The target was a NadR/Ttd14 AAA domain-containing protein from Flammeovirga, possibly a single domain of it: MHNSQVKKILITGPESTGKSTVTQQLAEWYDTLWVNEYARDYLDQLQRPYNYKDLALIAQKQFQIQKINADLANDYLFCDTGLEVIKVWSEFKYQTCDPWIKDHLSLQAFDLVFLMDIDLPWEYDEYRETPSKEIRELLFNTYKKELTDIYGGYHIINGTLDERLKKIKEIINQA

The starting binder was a nanobody, numbered here straight along its chain: QVQLQESGGGLVQPGGSLRLSCAASGTFFGFVIMGWYRQAPGKERELVASILFERITKYAESVEGRFTISRDNVKNTLYLQMNSLKPEDTAMYYCRDEDTRSWGQGTQVTVSS

Predicted complex (target, then binder):
């Protein structure tokens, strides 16, 4: 059976970097499926504050959705974040991470990894030299380290949303 | 959509303390950066403190050591504990969800000698 070699494309990075928009537009362009960040669906339905155990449940379901959609996708599967985001979330909030999450990071088997830059000109806040910029930079640098450790590398994508889409398509077409 | 409402402002003497609250609705805080800003008359609005989750905090130099930002995910509420207040801290204080760029209505803090 030949059709099981769908290329999995990860779009990841800090919040407010255009990840969801880029992921959805790429899936539309390539006429295929995408995987949204399951945490949003999970938390929208949760009728209580989330806790540490919820992160593992979110991770397990997100991993399952990745596998299911990869079986149904056309040539590519575009993923809006992966388990690396849940690992960063768990470590920043709880200072630990469920071993299941860590054990399954490499099993996602992403073929291309795109890290969305925080330097979007049209979204730049007028309060640029502020503490919130420091937190966003901490997250970005944390992702650079994590993506290297987990996936062996990544492509940084900057510019406007249109420029980001163009750069990603060019890299995909060369692969 | 996140809706934000500040409270806890008031009139206080120099050296006094106040605790501001920011009630959030529409989503839980857990994955967004939140901040407290202030605007004095005739000045630009400035960031005072920011927090990611319940743990990663940053402060403006002018308030470091005197102010503490915190959040309670059970109550979905952001706090600013302000100690050793100075006349220079007089301003309208706003909370902000940095992800949605939503603002609250503000709460006035007045420190008068």
């Amino acid at each position: 059976m030949h059709n099981s070699q769908v290329k999995k494309i990860l779009i990841t990075g800090p919040e407010s970097t255009g990840k969801s928009t880029v992921t959805q537009q790429l899936a539309e362009w390539y006429d295929t499926l995408w995987v949204n960040e399951y945490a949003r669906d999970y938390l929208d339905q949760l009728q209580r504050p989330y806790n540490y155990k919820d992160l593992a449940l979110i991770a397990q379901k997100q991993f399952q959705i990745q596998k299911i959609n990869a079986d149904l996708a056309n040539d590519y599967l575009f993923c809006d974040t992966g388990l690396e985001v849940i690992k960063v979330w768990s470590e920043f909030k709880y200072q630990t991470c469920d071993p299941w999450i860590k054990d399954h990071l490499s099993l996602q088997a992403f073929d291309l990894v795109f890290l969305m830059d925080i330097d979007l000109p049209w979204e730049y806040d007028e309060y640029r030299e502020t503490p919130s910029k420091e937190i966003r930079e901490l997250l970005f640098n944390t992702y650079k380290k994590e993506l290297t450790d987990i996936y062996g590398g990544y492509h940084i994508i900057n510019g406007t949303l249109d420029e980001r889409l163009k750069k990603i398509k060019e890299i995909i077409n060369q692969a | 959509q996140v809706q934000l409402q500040e409270s806890g402002g008031g009139l206080v003497q120099p050296g006094g303390s106040l605790r501001l609250s920011c009630a959030a609705s529409g989503t839980f805080f857990g994955f967004v950066i939140m901040g407290w800003y202030r605007q004095a008359p005739g000045k630009e609005r400035e960031l005072v403190a920011s927090i990611l989750f319940e743990r990663i905090t940053k402060y403006a130099e002018s308030v470091e050591g005197r102010f503490t930002i915190s959040r309670d995910n059970v109550k979905n509420t952001l706090y600013l504990q302000m100690n050793s207040l100075k006349p220079e801290d007089t301003a309208m204080y706003y909370c902000r969800d940095e992800d949605t760029r939503s603002w609250g209505q503000g709460t006035q803090v007045t420190v008068s000698s």

The site spanned three helical patches of the target, around Arg40, Trp89 and Ile135, together with nearby loops carrying Glu15, Tyr50, Tyr127 and Ser132. Every structure and change in binding that follows came from a computational model, and none was observed in an experiment. Each variant was compared with the best design so far, which we'll call the reference.

We began with F53V and Y59P, and the modelled interaction got much weaker. The binder's Phe53, in CDR2, had rested against the target's Trp89, Phe92 and Lys93, while Tyr59 only grazed Pro131. No reliable pose emerged. Valine may have been too small for that aromatic patch, but proline could equally have disturbed the backbone.

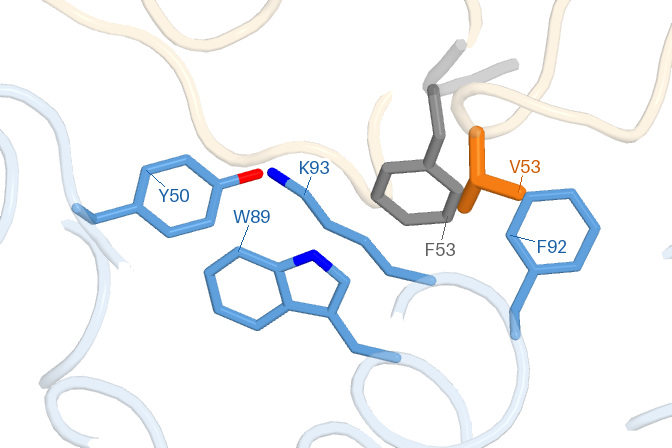
F53V near the target's Tyr50, Trp89, Phe92 and Lys93, with the old side chain gray, the new one orange and target residues blue. The close-ups each come from a single predicted structure, whose polar contacts are dashed; the text follows the consensus of the predictions, so the two can differ.

S50V, on its own, was far less likely to bind, by the model. This CDR2 serine had sat against the target's Pro131 and Ser132. With valine, the binder could not be placed convincingly, perhaps because the spot favored a small side chain with a hydroxyl.

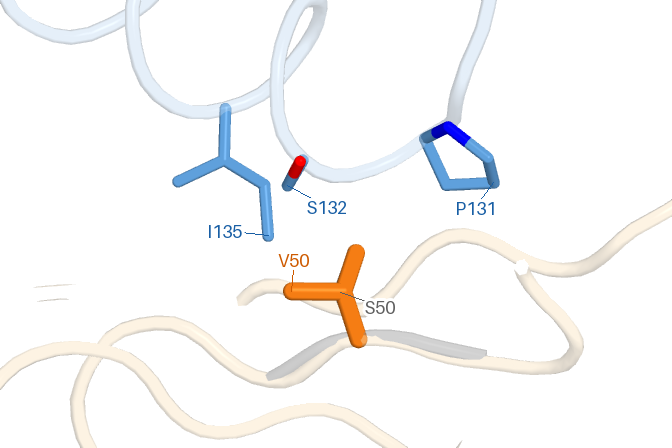
S50V, laid onto the reference pose, near the target's Pro131, Ser132 and Ile135.

Next, L52I with E54T sharply weakened the modelled interaction. In CDR2, Leu52 had nestled among the target's Phe92, Ile135 and Leu139, and Glu54 had formed a salt bridge with Lys93. The pose became uncertain, and either the altered branching or the missing charge could have been responsible.

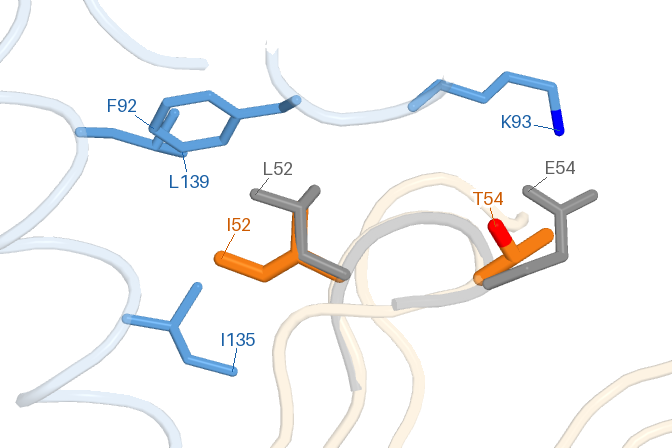
L52I and E54T, laid onto the reference pose, near the target's Phe92, Lys93, Ile135 and Leu139.

The variant combining F28M, F31R, S50F and Y59F was also much less likely to bind, by the model, and had no dependable pose. In CDR1, Phe28 had touched the target's Arg48 and Pro49, and Phe31 had touched Glu15, Val85 and Trp89. A charge in that largely hydrophobic setting, or a ring replacing Ser50, might have been costly, though neither was isolated.

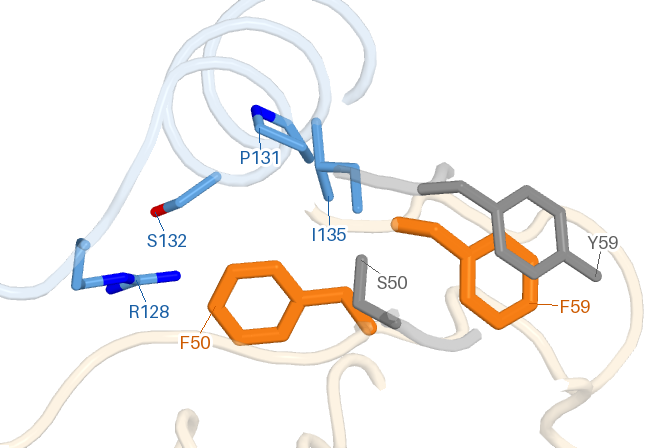
S50F and Y59F near the target's Arg128, Pro131, Ser132 and Ile135.

With F28Y, I33R, L52I and Y59N, the modelled interaction again got much weaker. The binder's Ile33, in CDR1, and Leu52 had both leaned on the target's Ile135. Arginine seemed a poor partner for that nonpolar side chain, but with no trustworthy pose, the four effects could not be separated.

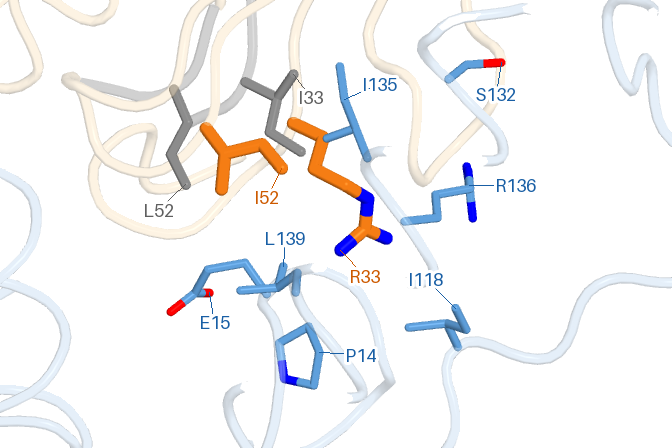
I33R and L52I near the target's Glu15, Ser132, Ile135, Arg136 and Leu139.

Then came F28L, F53W, R96H and D99H, and the modelled interaction got stronger. The binder shifted on the target. Trp53 kept the phenylalanine's partners, and its larger ring also reached Val88 and Leu139. Leu28 now met the target's Leu43, while Phe31 left Glu15 and gained Ala39 and Leu43.

In CDR3, Arg96 had only brushed the target's Tyr127, whereas His96 lay against Trp122. Asp99 had hydrogen-bonded to Ser16, close to the like charge of Glu15; His99 instead hydrogen-bonded to Glu15 and touched Arg40. Broader hydrophobic packing plausibly helped, but the credit belonged to the group. All four replacements entered the reference.

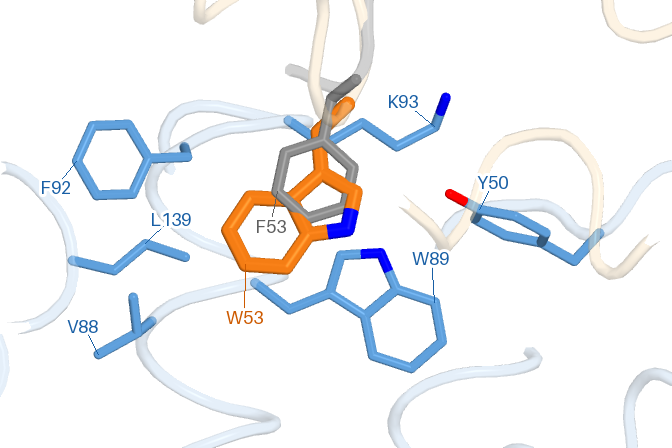
F53W near the target's Val88, Trp89, Phe92, Lys93 and Leu139.

Against this new reference, I33L was far less likely to bind, by the model. Leucine touched the target's Ser132 and Ile135, just as isoleucine had, although the binder's Arg101 lost contact with Trp122. The contacts did not really explain so large a drop.

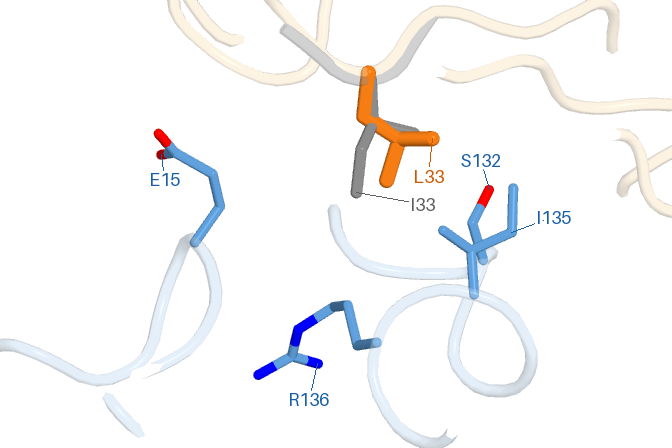
I33L near the target's Glu15, Ser132, Ile135 and Arg136.

H99M greatly weakened the modelled interaction and left the pose unresolved. Histidine had bonded to the target's Glu15 while resting on Arg40. Methionine, flexible and nonpolar, presumably had little to offer either charged neighbor.

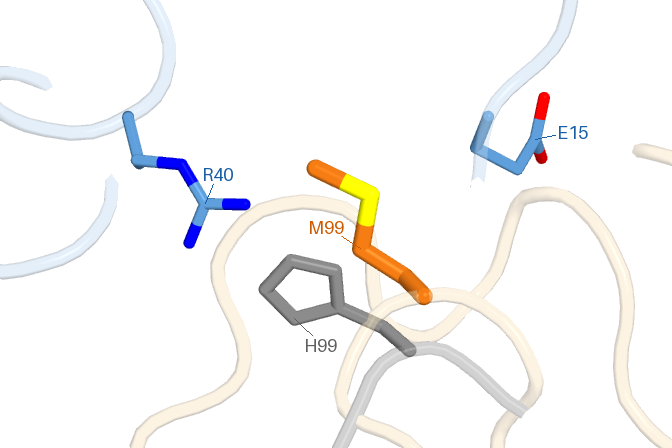
H99M near the target's Glu15 and Arg40.

Pairing V32A with E98K made binding much less likely, by the model. Val32, in CDR1, had scarcely met the target's Glu15, but Glu98, in CDR3, had touched Pro131 and hydrogen-bonded to Ser132. No clear pose remained. The charge reversal was a natural suspect, though shrinking Val32 might have unsettled its loop.

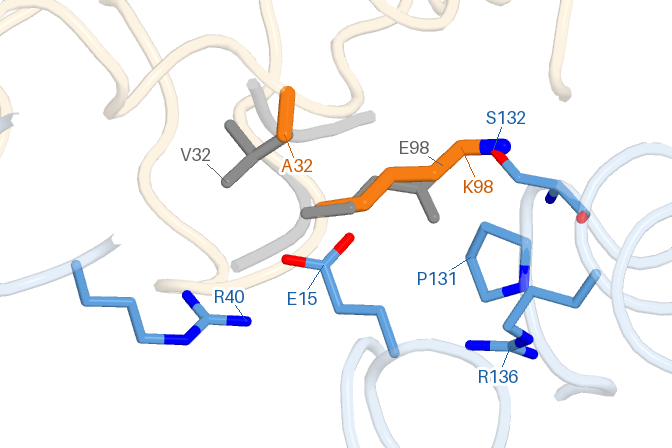
E98K and V32A, laid onto the reference pose, near the target's Glu15, Arg40, Pro131, Ser132 and Arg136.

For S50A with L52V, the modelled interaction was far weaker, again without a credible pose. Ser50 had been only lightly in contact with the target's Ser132 and Ile135, while Leu52 had pressed against Ile135 and Leu139. Removing a hydroxyl and shortening the leucine may have left that face poorly matched.

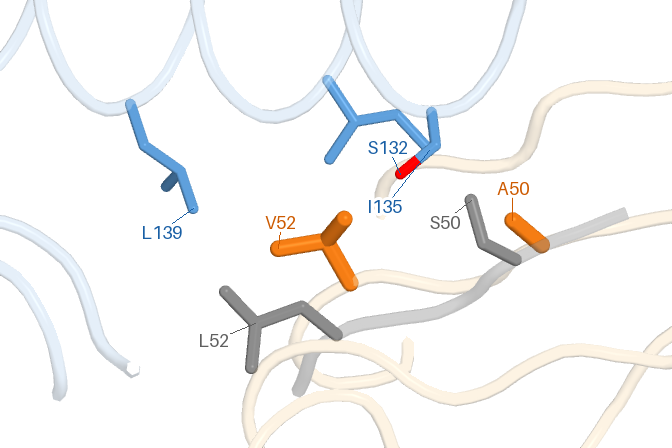
L52V and S50A near the target's Ser132, Ile135 and Leu139.

F29Y with H99Y was much less likely to bind, by the model. Phe29, in CDR1, had no consistent partner, and Tyr29 merely skimmed the target's Tyr50. Tyr99 touched Glu15 without histidine's hydrogen bond or Arg40 contact. The binder moved, bringing Leu52 onto Phe92, but CDR1 lost its contacts with Ala39 and Leu43 and Gly30's backbone bond to Tyr50. That loosening probably mattered, whichever replacement caused it.

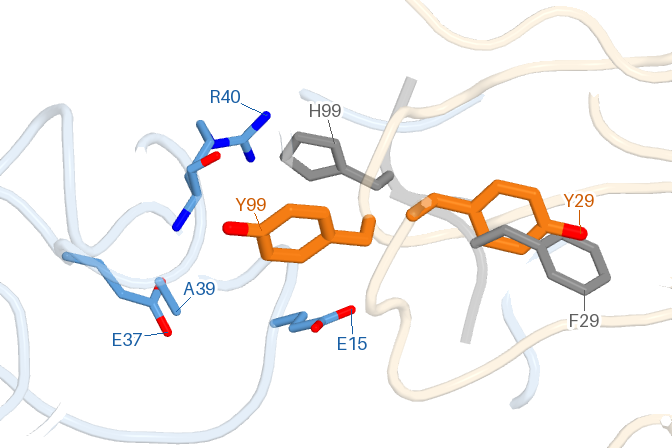
H99Y and F29Y near the target's Glu15, Glu37, Ala39 and Arg40.

With R55Y, the modelled interaction weakened drastically. This CDR2 arginine had stretched along the target's Phe92, Lys93 and Gln95, hydrogen-bonding to Gln95. Tyrosine gave no settled pose, perhaps because a rigid ring could not reproduce that flexible, polar reach.

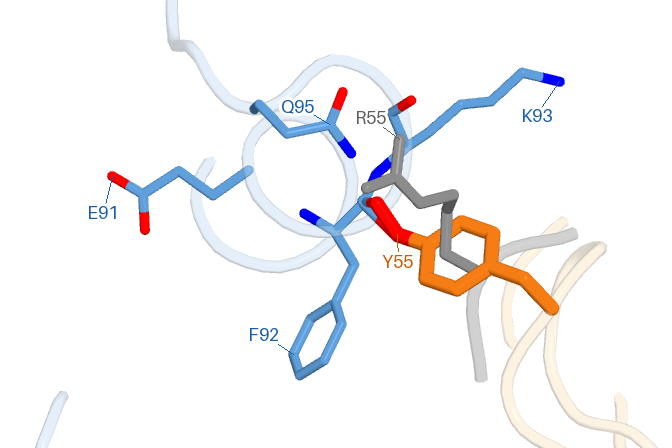
R55Y near the target's Glu91, Phe92, Lys93 and Gln95.

I33N and W53V together made the binder far less likely to bind, by the model. Ile33 had covered the target's Ser132 and Ile135, and Trp53 the patch around Trp89 and Phe92. The placement became unreliable, plausibly because both replacements removed hydrophobic surface.

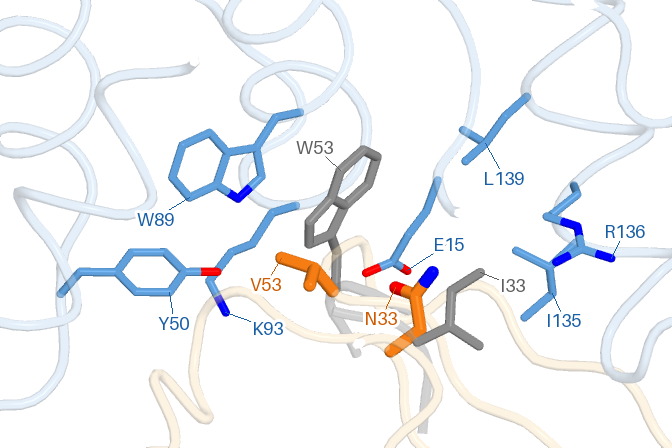
W53V and I33N, laid onto the reference pose, near the target's Trp89, Lys93, Ile135 and Leu139.

F31Y made the modelled interaction weaker. The ring stayed against the target's Ala39, Leu43 and Trp89, and its hydroxyl even added a hydrogen bond to Glu37. Perhaps that bond did not repay the cost of taking two polar groups out of water.

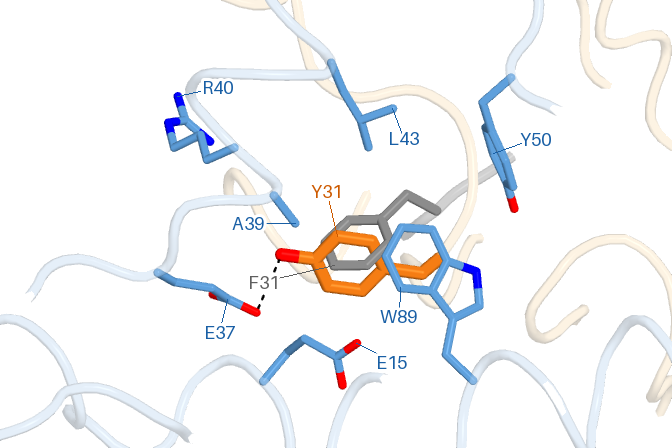
F31Y near the target's Glu37, Ala39, Leu43 and Trp89.

K58E was more likely to bind, by the model, and joined the reference. Lys58, in CDR2, had simply rested on the target's Glu134 and Ile135. Glutamate kept those contacts, added Ser132, and hydrogen-bonded to the backbone of Lys133, Glu134 and Ile135. The binder's Ser50 also gained a hydrogen bond to Ser132.

Why would an acid suit a spot beside Glu134? Those target residues began a helix, and a helix's first turn exposes backbone NH groups that welcome a carboxylate. Capping them probably outweighed the repulsion.

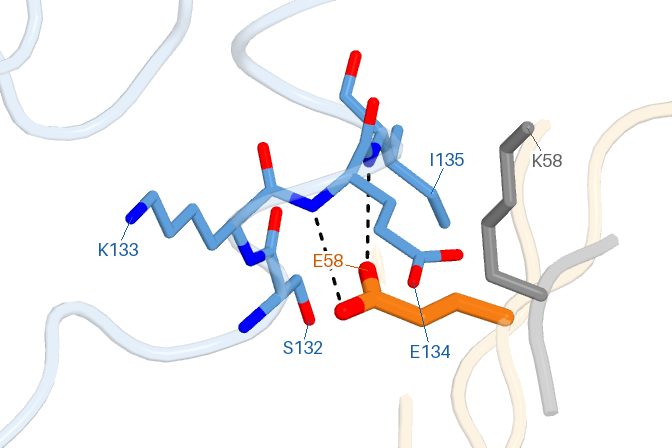
K58E near the target's Ser132, Lys133, Glu134 and Ile135.

With T27P and H99D, the modelled interaction got stronger, and both were kept. In CDR1, Pro27 still touched the target's Asp44, giving up threonine's hydrogen bond but possibly stiffening the loop. His99 had by then only rested on Arg40; the restored aspartate formed a salt bridge with it, despite Glu15 nearby. Elsewhere, the binder's Glu44 met Arg128, and Arg55 gained hydrogen bonds to Gln95 and the Lys93 backbone. Neither replacement was tested alone.

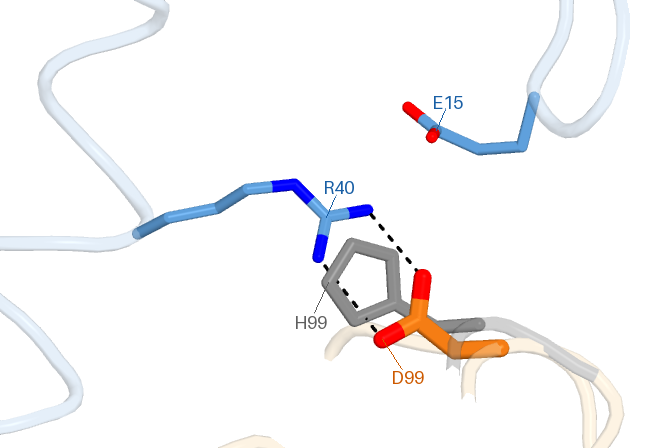
H99D near the target's Glu15 and Arg40.

That variant was the best overall, with a confidently modelled interface and a far stronger predicted interaction than the start. It carried T27P, F28L, F53W, K58E and R96H, with position 99 back at aspartate.

Its sequence was: QVQLQESGGGLVQPGGSLRLSCAASGPLFGFVIMGWYRQAPGKERELVASILWERITEYAESVEGRFTISRDNVKNTLYLQMNSLKPEDTAMYYCHDEDTRSWGQGTQVTVSS

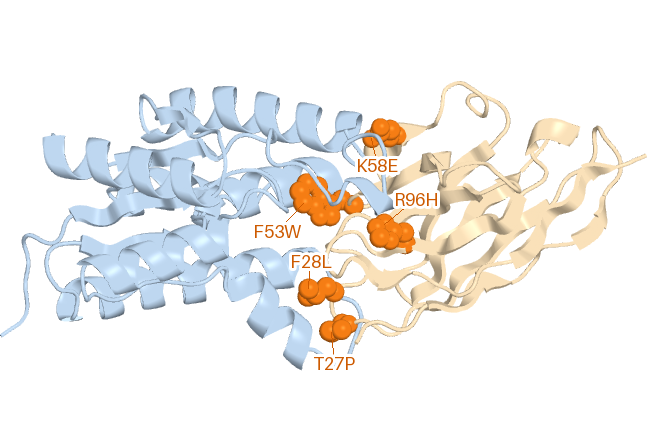
The final complex, with the target pale blue, the binder pale orange and side chains differing from the start as orange spheres.

So what did this target want? The predictions favored hydrophobic cover: a large aromatic at binder position 53 against the target's Trp89 and Phe92, Phe31 and Leu28 against Leu43, and Ile33 and Leu52 against Ile135.

Around these, they favored well-placed polar groups: Glu58 at the start of the target's helix, Ser50 and Glu98 bonding to Ser132, Glu54 and Arg55 engaging Lys93 and Gln95, and a compact polar residue at 99, ultimately aspartate facing Arg40.

Single replacements argued against valine at 50, leucine at 33, tyrosine at 31 or 55, and methionine at 99. Combined ones suggested, less certainly, avoiding valine at 53, isoleucine or valine at 52, and lysine at 98. In the model, similar chemistry was often not enough, and an extra hydrogen bond helped only in the right place.